# Side-chain chemistry of a nanobody against a DUF4440 protein

How can a binder's loops cover a surface where aromatic rings, charged groups and exposed backbone lie side by side? Burying nonpolar surface is generally favorable, but polar groups that lose their water need new partners. Here the problem is posed by a DUF4440 domain-containing protein from Pseudomonadota.

Target sequence: MPANVKAKDKMADPSIETVLEQLAAREPIFHRREFGTSREALEAMTDEGFWEIGASGRVYGRDFVIDNLIERYRDPEPHDWPCHDFTISRLADGLYRLSYILEEPGRRTRRTTLWRNTPEGWKILFHQGTVIV

Starting nanobody: QLQLVESGGGLVQPGGSLRLSCEASGFTFSSTIMGWYRQAPGKQRELVAFIYSSGEANYADSVKGRFTISRDNAKNTVYLQMNSLRPEDTAIYYCAKEPYDGALSVGDSRLYWGKGTPVTVSS

Structure prediction before any mutation:
Amino acid sequence: MPANVKAKDKMADPSIETVLEQLAAREPIFHRREFGTSREALEAMTDEGFWEIGASGRVYGRDFVIDNLIERYRDPEPHDWPCHDFTISRLADGLYRLSYILEEPGRRTRRTTLWRNTPEGWKILFHQGTVIV
Amino acid sequence: QLQLVESGGGLVQPGGSLRLSCEASGFTFSSTIMGWYRQAPGKQRELVAFIYSSGEANYADSVKGRFTISRDNAKNTVYLQMNSLRPEDTAIYYCAKEPYDGALSVGDSRLYWGKGTPVTVSS
């Protein structure tokens, strides 16, 4: 090997199917409490610029979202949150868009998330949910 | 138990000012969006303004430049400063705790209201 160990150190770019399995295991994001519920864990799984659009069209930034999650985690998870109809696109190296349907009491929503694969693990960049009528 | 108590309403002449207050209890105020809504006789309740925990605010077009929403997280209180009041501002004003409707779904999202404080703008 040359002194420049490019192939081994940089890459085993996972197949798109492997990425889908990994990201689907994390969805619906923030309901998967096994990935951590502390501020430190939530900061580790979110990009510094994370933001989202809620069902009302309101915009929420990272700190607001984390503060809300910590408050909500004081209560037990009330339901299973079935997800289906996953689609995935590789938008750039290490950057993925995921879409799926989330079943909720009394409604269905389509969720779109953006993810970056980093040396520290997966980080979500963006979420948007839209009510399916 | 969640409580929202509005105060500061009253009778005022056009062009006048009022400051509404809402004291909140029974939830973690500093992590919520708070809002003011109003309902005129015979009309649907409508959004007036809302404010993020950071202090960033949004206004209905009808009140922009005349009303200012603010909050004091240490006192669990949200305010509405109403200036340049008009007869069409006559309504019962309600303080509200807005639901977070982002990525975390918790089943039923509920908008919680106070009892309201009446405002009458009349010459």

All structures and binding outcomes come from computation, not measurement. Numbering is sequential along each chain rather than by an antibody scheme. Each variant alters the running best, initially the starting nanobody, and is compared with it.

## Ser53Asn

Ser53Asn, in CDR2, makes predicted binding stronger. Serine only grazes target Phe64, while the longer asparagine also brushes target Asp67, and binder Tyr100 gains packing on that same phenylalanine. Fuller coverage of this helix may explain the gain. The variant becomes the running best.

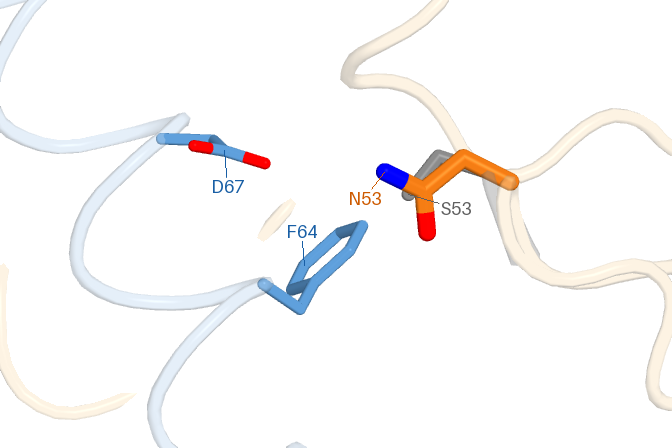
Ser53Asn near target Phe64 and Asp67, with the old side chain gray, the new one orange and target residues blue. Only one of the repeated predictions is pictured each time, with dashes for its possible hydrogen bonds; a bond that most other predictions lack is treated as absent in the text.

## Thr28Lys

With Thr28Lys in CDR1, predicted binding is about the same. Lysine keeps threonine's packing on target Glu71 but loses the hydrogen bond to it and approaches the like-charged target Arg74. That bond apparently contributes little on balance. Threonine stays.

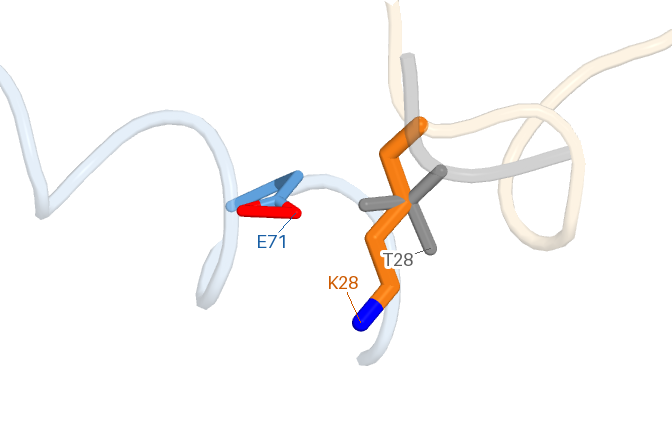
Thr28Lys beside target Glu71.

## Ser31Thr and Tyr52Val

Together, Ser31Thr in CDR1 and Tyr52Val in CDR2 make predicted binding much weaker. Beforehand, the serine's backbone hydrogen-bonds to target Asn68, and the tyrosine bonds to the backbone of target Val59. The variant cannot be placed reliably on the target, so contacts cannot apportion the loss. Neither change is kept.

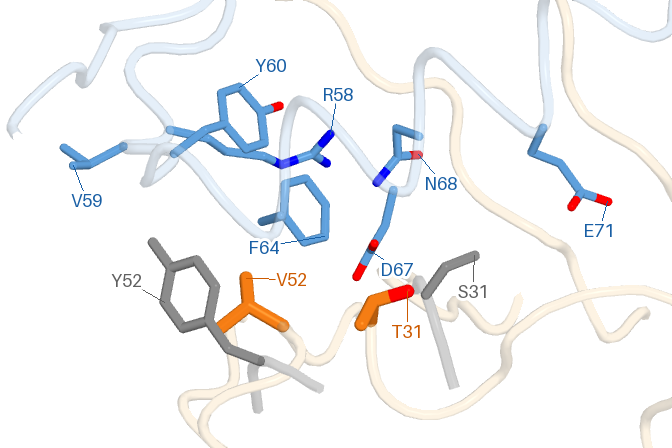
Ser31Thr and Tyr52Val with target residues including Val59, Phe64 and Asn68.

## Glu98Trp

Predicted binding is far weaker with Glu98Trp, in CDR3. Glutamate forms a salt bridge with target Arg58, which a bulky, neutral indole cannot replace. This is a plausible cause, although the variant's placement is too uncertain to inspect. Glutamate remains.

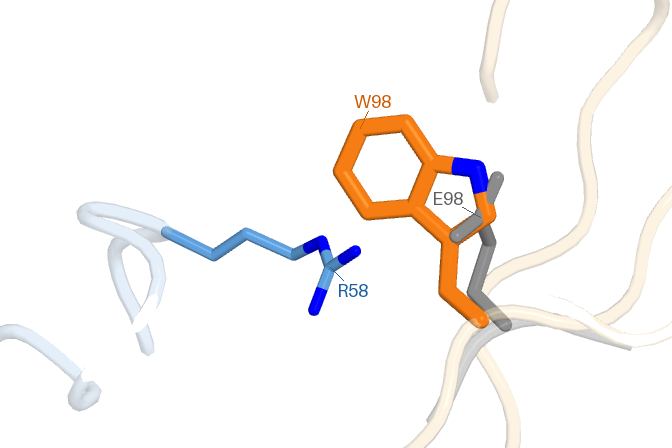
Glu98Trp with target Arg58.

## Ser31Val

Ser31Val gives much stronger predicted binding. The backbone hydrogen bond to target Asn68 survives, and valine adds packing against target Asp67, Asn68 and Glu71. Even polar residues offer carbon surface, which valine's methyl groups probably cover well. This change is carried forward.

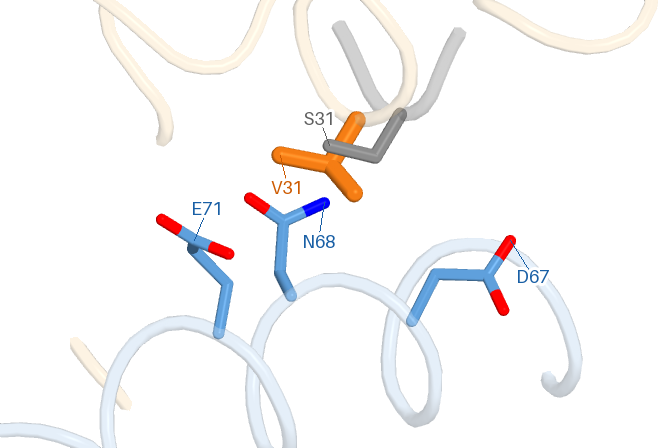
Ser31Val beside target Asp67, Asn68 and Glu71.

## Asp101Ser

In CDR3, Asp101Ser strengthens predicted binding. Serine preserves the hydrogen bonds to target Ala55, Ser56 and Tyr60, and trades packing on that alanine for another bond to its backbone. Binder Ile33 also gains contact with target Arg58. A neutral hydroxyl is likely cheaper to bury here than a carboxylate. Serine joins the running best.

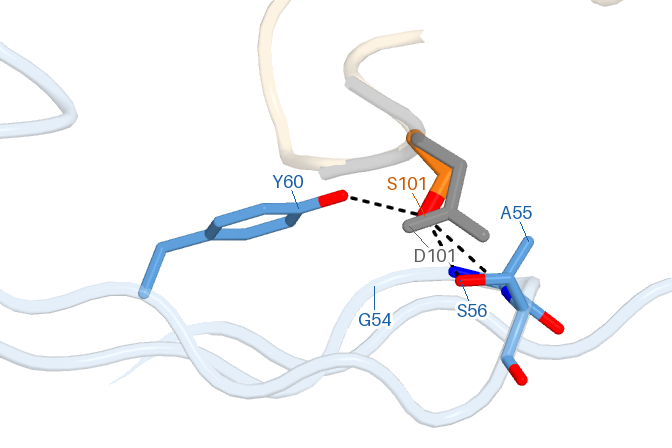
Asp101Ser with target Gly54, Ala55, Ser56 and Tyr60.

## Pro99Ile

Pro99Ile leaves predicted binding much weaker. This CDR3 proline only skims target Tyr60, and isoleucine finds no lasting contact. Yet the binder shifts, and its Tyr100 stops packing on target Glu52. Proline's restricted backbone may hold the loop in shape, and it is retained.

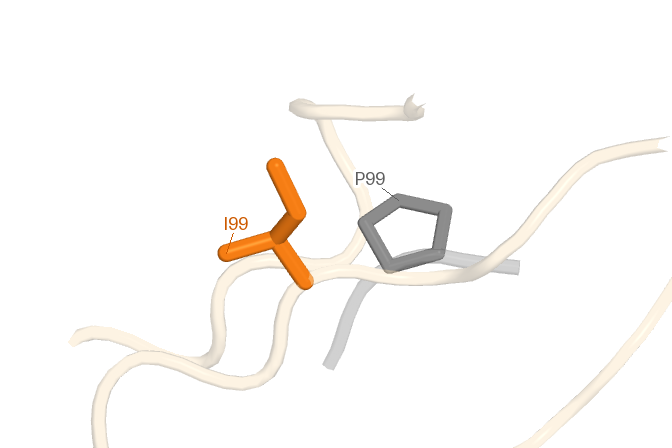
Pro99Ile, with no target residue near enough to draw.

## Leu104Gly and Val106Asn

The CDR3 pair Leu104Gly and Val106Asn yields stronger predicted binding. Leucine's packing on target Phe30, His31, Leu69 and Arg72 gives way to a hydrogen bond from glycine's backbone to that arginine, against which asparagine rests as valine did. The backbone of binder Ala103 gains a bond to target His31 and loses one to target Arg111. The loop may settle more comfortably, but neither change can be credited alone. Both are carried forward.

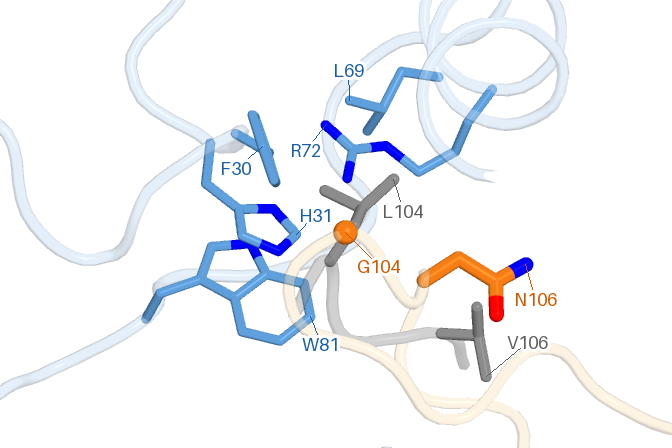
Leu104Gly and Val106Asn among target Phe30, His31, Leu69, Arg72 and Trp81.

## Pro99Gln

With Pro99Gln, predicted binding is far weaker. Glutamine makes no stable target contact, the binder moves, and its Ser101 loses its bonds to target Ala55. Polar and nonpolar replacements both displace the binder, supporting a structural role for proline, which stays.

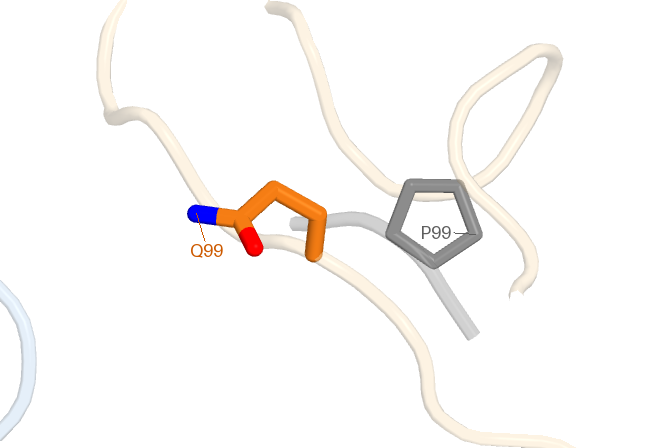
Pro99Gln, with no target residue within drawing range.

## Glu98Arg

Glu98Arg greatly weakens predicted binding. The salt bridge with target Arg58 becomes a close approach of two positive charges. Together with the tryptophan variant, this suggests that the position needs a negative charge. The running best is unchanged.

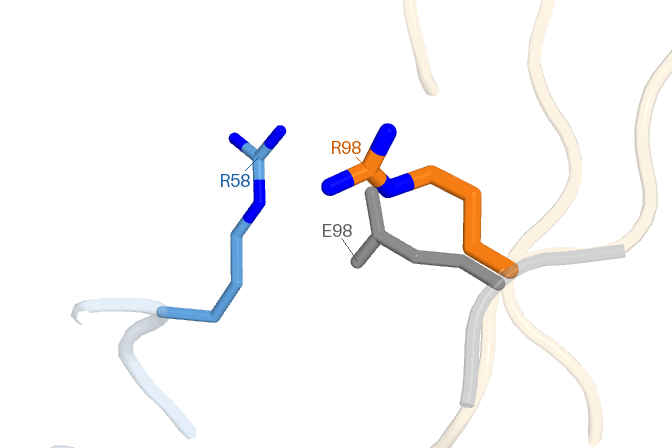
Glu98Arg beside target Arg58.

## Tyr52Leu and Gly104Ala

Combining Tyr52Leu with Gly104Ala makes predicted binding much weaker. Leucine loses tyrosine's hydrogen bond to target Val59 and its packing on target Phe64. Alanine keeps the backbone bond to target Arg72 and adds contact with target Leu69. The contacts point toward the missing tyrosine, but the effects are not separated. Both changes are dropped.

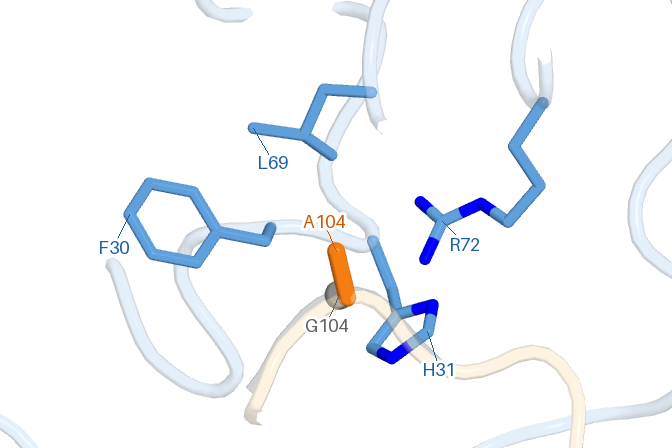
Gly104Ala with target Phe30, His31, Leu69 and Arg72.

## Ile33Asn and Ser109Gly

Predicted binding is weaker with Ile33Asn in CDR1 and Ser109Gly in CDR3. Isoleucine spans target Arg58, Tyr60 and Phe64, whereas asparagine packs only against the last. Glycine loses serine's faint contact with target Arg107. Reduced nonpolar packing is a likely cause, though a looser loop could contribute. The pair is set aside.

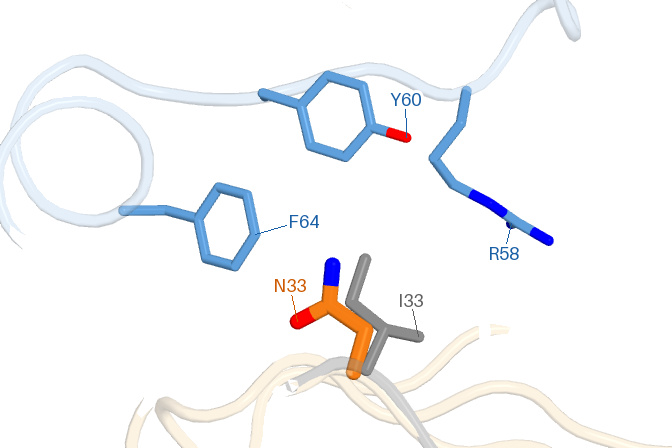
Ile33Asn near target Arg58, Tyr60 and Phe64.

## Gly102Trp

Gly102Trp results in far weaker predicted binding. This CDR3 glycine lies in light contact with target Glu52, Gly54, Tyr60, Arg111 and His127. Tryptophan packs against target Ile29, Phe30 and His127 and bonds to Glu52, but the binder shifts and its Ser101 loses its bonds to target Ala55. Making room for the ring seems to cost more than the new contacts repay. Glycine stays.

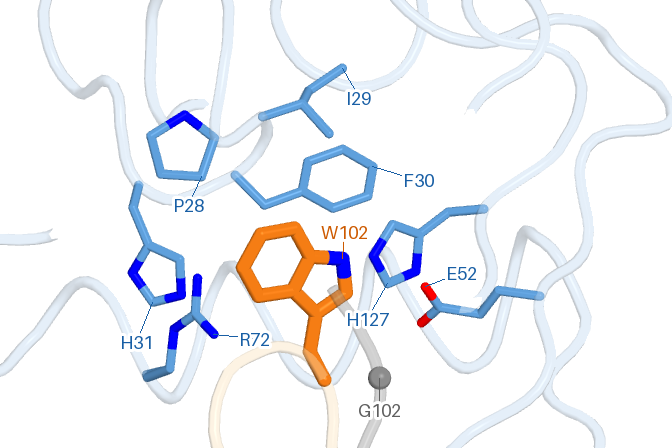
Gly102Trp among target residues including Ile29, Phe30, Glu52 and His127.

## Tyr100Ser

After Tyr100Ser in CDR3, predicted binding is much weaker. Tyrosine hydrogen-bonds to target Glu52 and packs against it and target Tyr60, Phe64 and Asn68. Serine offers just a backbone bond to target Tyr60, and neighboring loop contacts rearrange. It is probably too short to bridge strand and helix, and it is not kept.

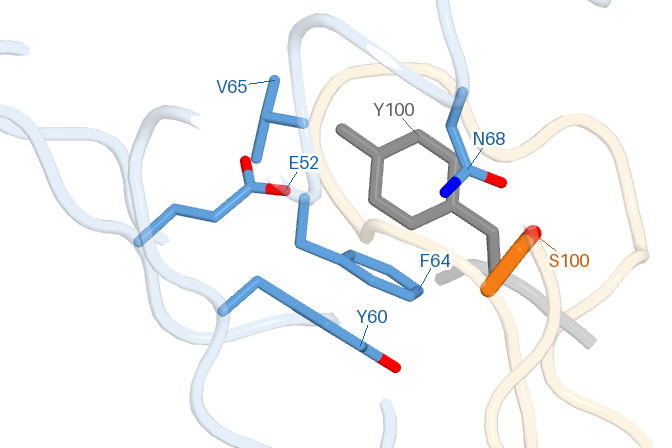
Tyr100Ser with target Glu52, Tyr60, Phe64, Val65 and Asn68.

## Tyr100Phe and Gly102Ser

Tyr100Phe with Gly102Ser weakens predicted binding sharply. Phenylalanine keeps much of the ring packing but loses tyrosine's contacts with target Glu52. Serine bonds to that glutamate instead and presses on target Tyr60. The missing tyrosine hydroxyl, the loss of glycine's compactness and flexibility, or both may be responsible. Neither change is adopted.

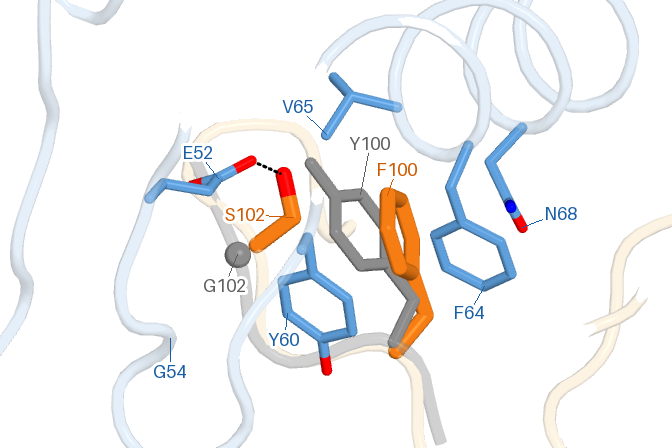
Tyr100Phe and Gly102Ser near target residues including Glu52, Tyr60 and Phe64.

## Tyr52Val

On its own, Tyr52Val gives weaker predicted binding. Valine appears too short to replace tyrosine, losing both the bond to the backbone of target Val59 and the packing on target Phe64. The loss was larger alongside Ser31Thr, but that variant had a different background, so threonine's share remains unknown. Tyrosine is retained.

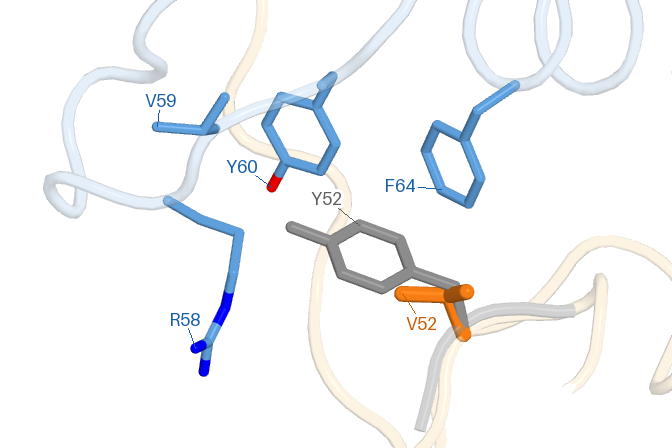
Tyr52Val with target Arg58, Val59, Tyr60 and Phe64.

## Ser31Val, Ser53Asn, Asp101Ser, Leu104Gly and Val106Asn together

The overall best carries these five changes. Its predicted binding is much stronger than the starting nanobody's, and its interface is modelled with confidence.

Final sequence: QLQLVESGGGLVQPGGSLRLSCEASGFTFSVTIMGWYRQAPGKQRELVAFIYNSGEANYADSVKGRFTISRDNAKNTVYLQMNSLRPEDTAIYYCAKEPYSGAGSNGDSRLYWGKGTPVTVSS

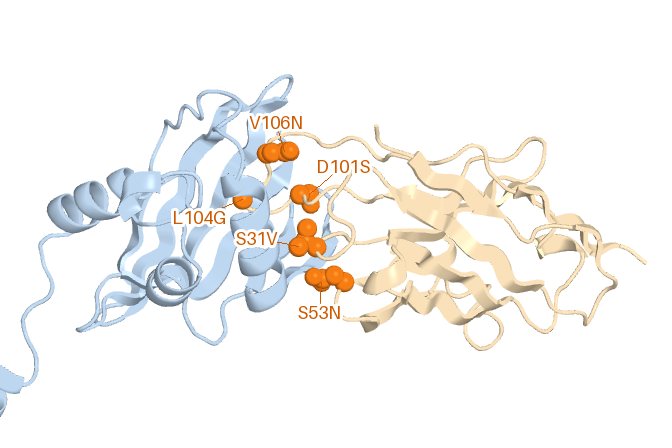
The final complex, with the target pale blue, the binder pale orange and side chains that differ from the start as orange spheres.

## What this target wants from a binder

The predictions favor a core of binder Tyr100, Ile33 and Tyr52 around target Tyr60 and Phe64, with the binder's tyrosines also bonding to target Glu52 and the Val59 backbone. Target Arg58 is best met by an acidic residue at binder position 98, with binder Phe50 packed alongside. Along the target helix, a small nonpolar side chain at binder position 31 and asparagine at 53 are preferred.

Within CDR3, the predictions favor proline at 99, a small neutral hydroxyl at 101, glycine at 102, and Gly104 paired with Asn106. They argue against positive charge or aromatic bulk at 98, a large residue at 102, replacing the proline, and shrinking either interface tyrosine. Extra contacts appear to be a poor trade when they disturb this loop's backbone hydrogen bonds.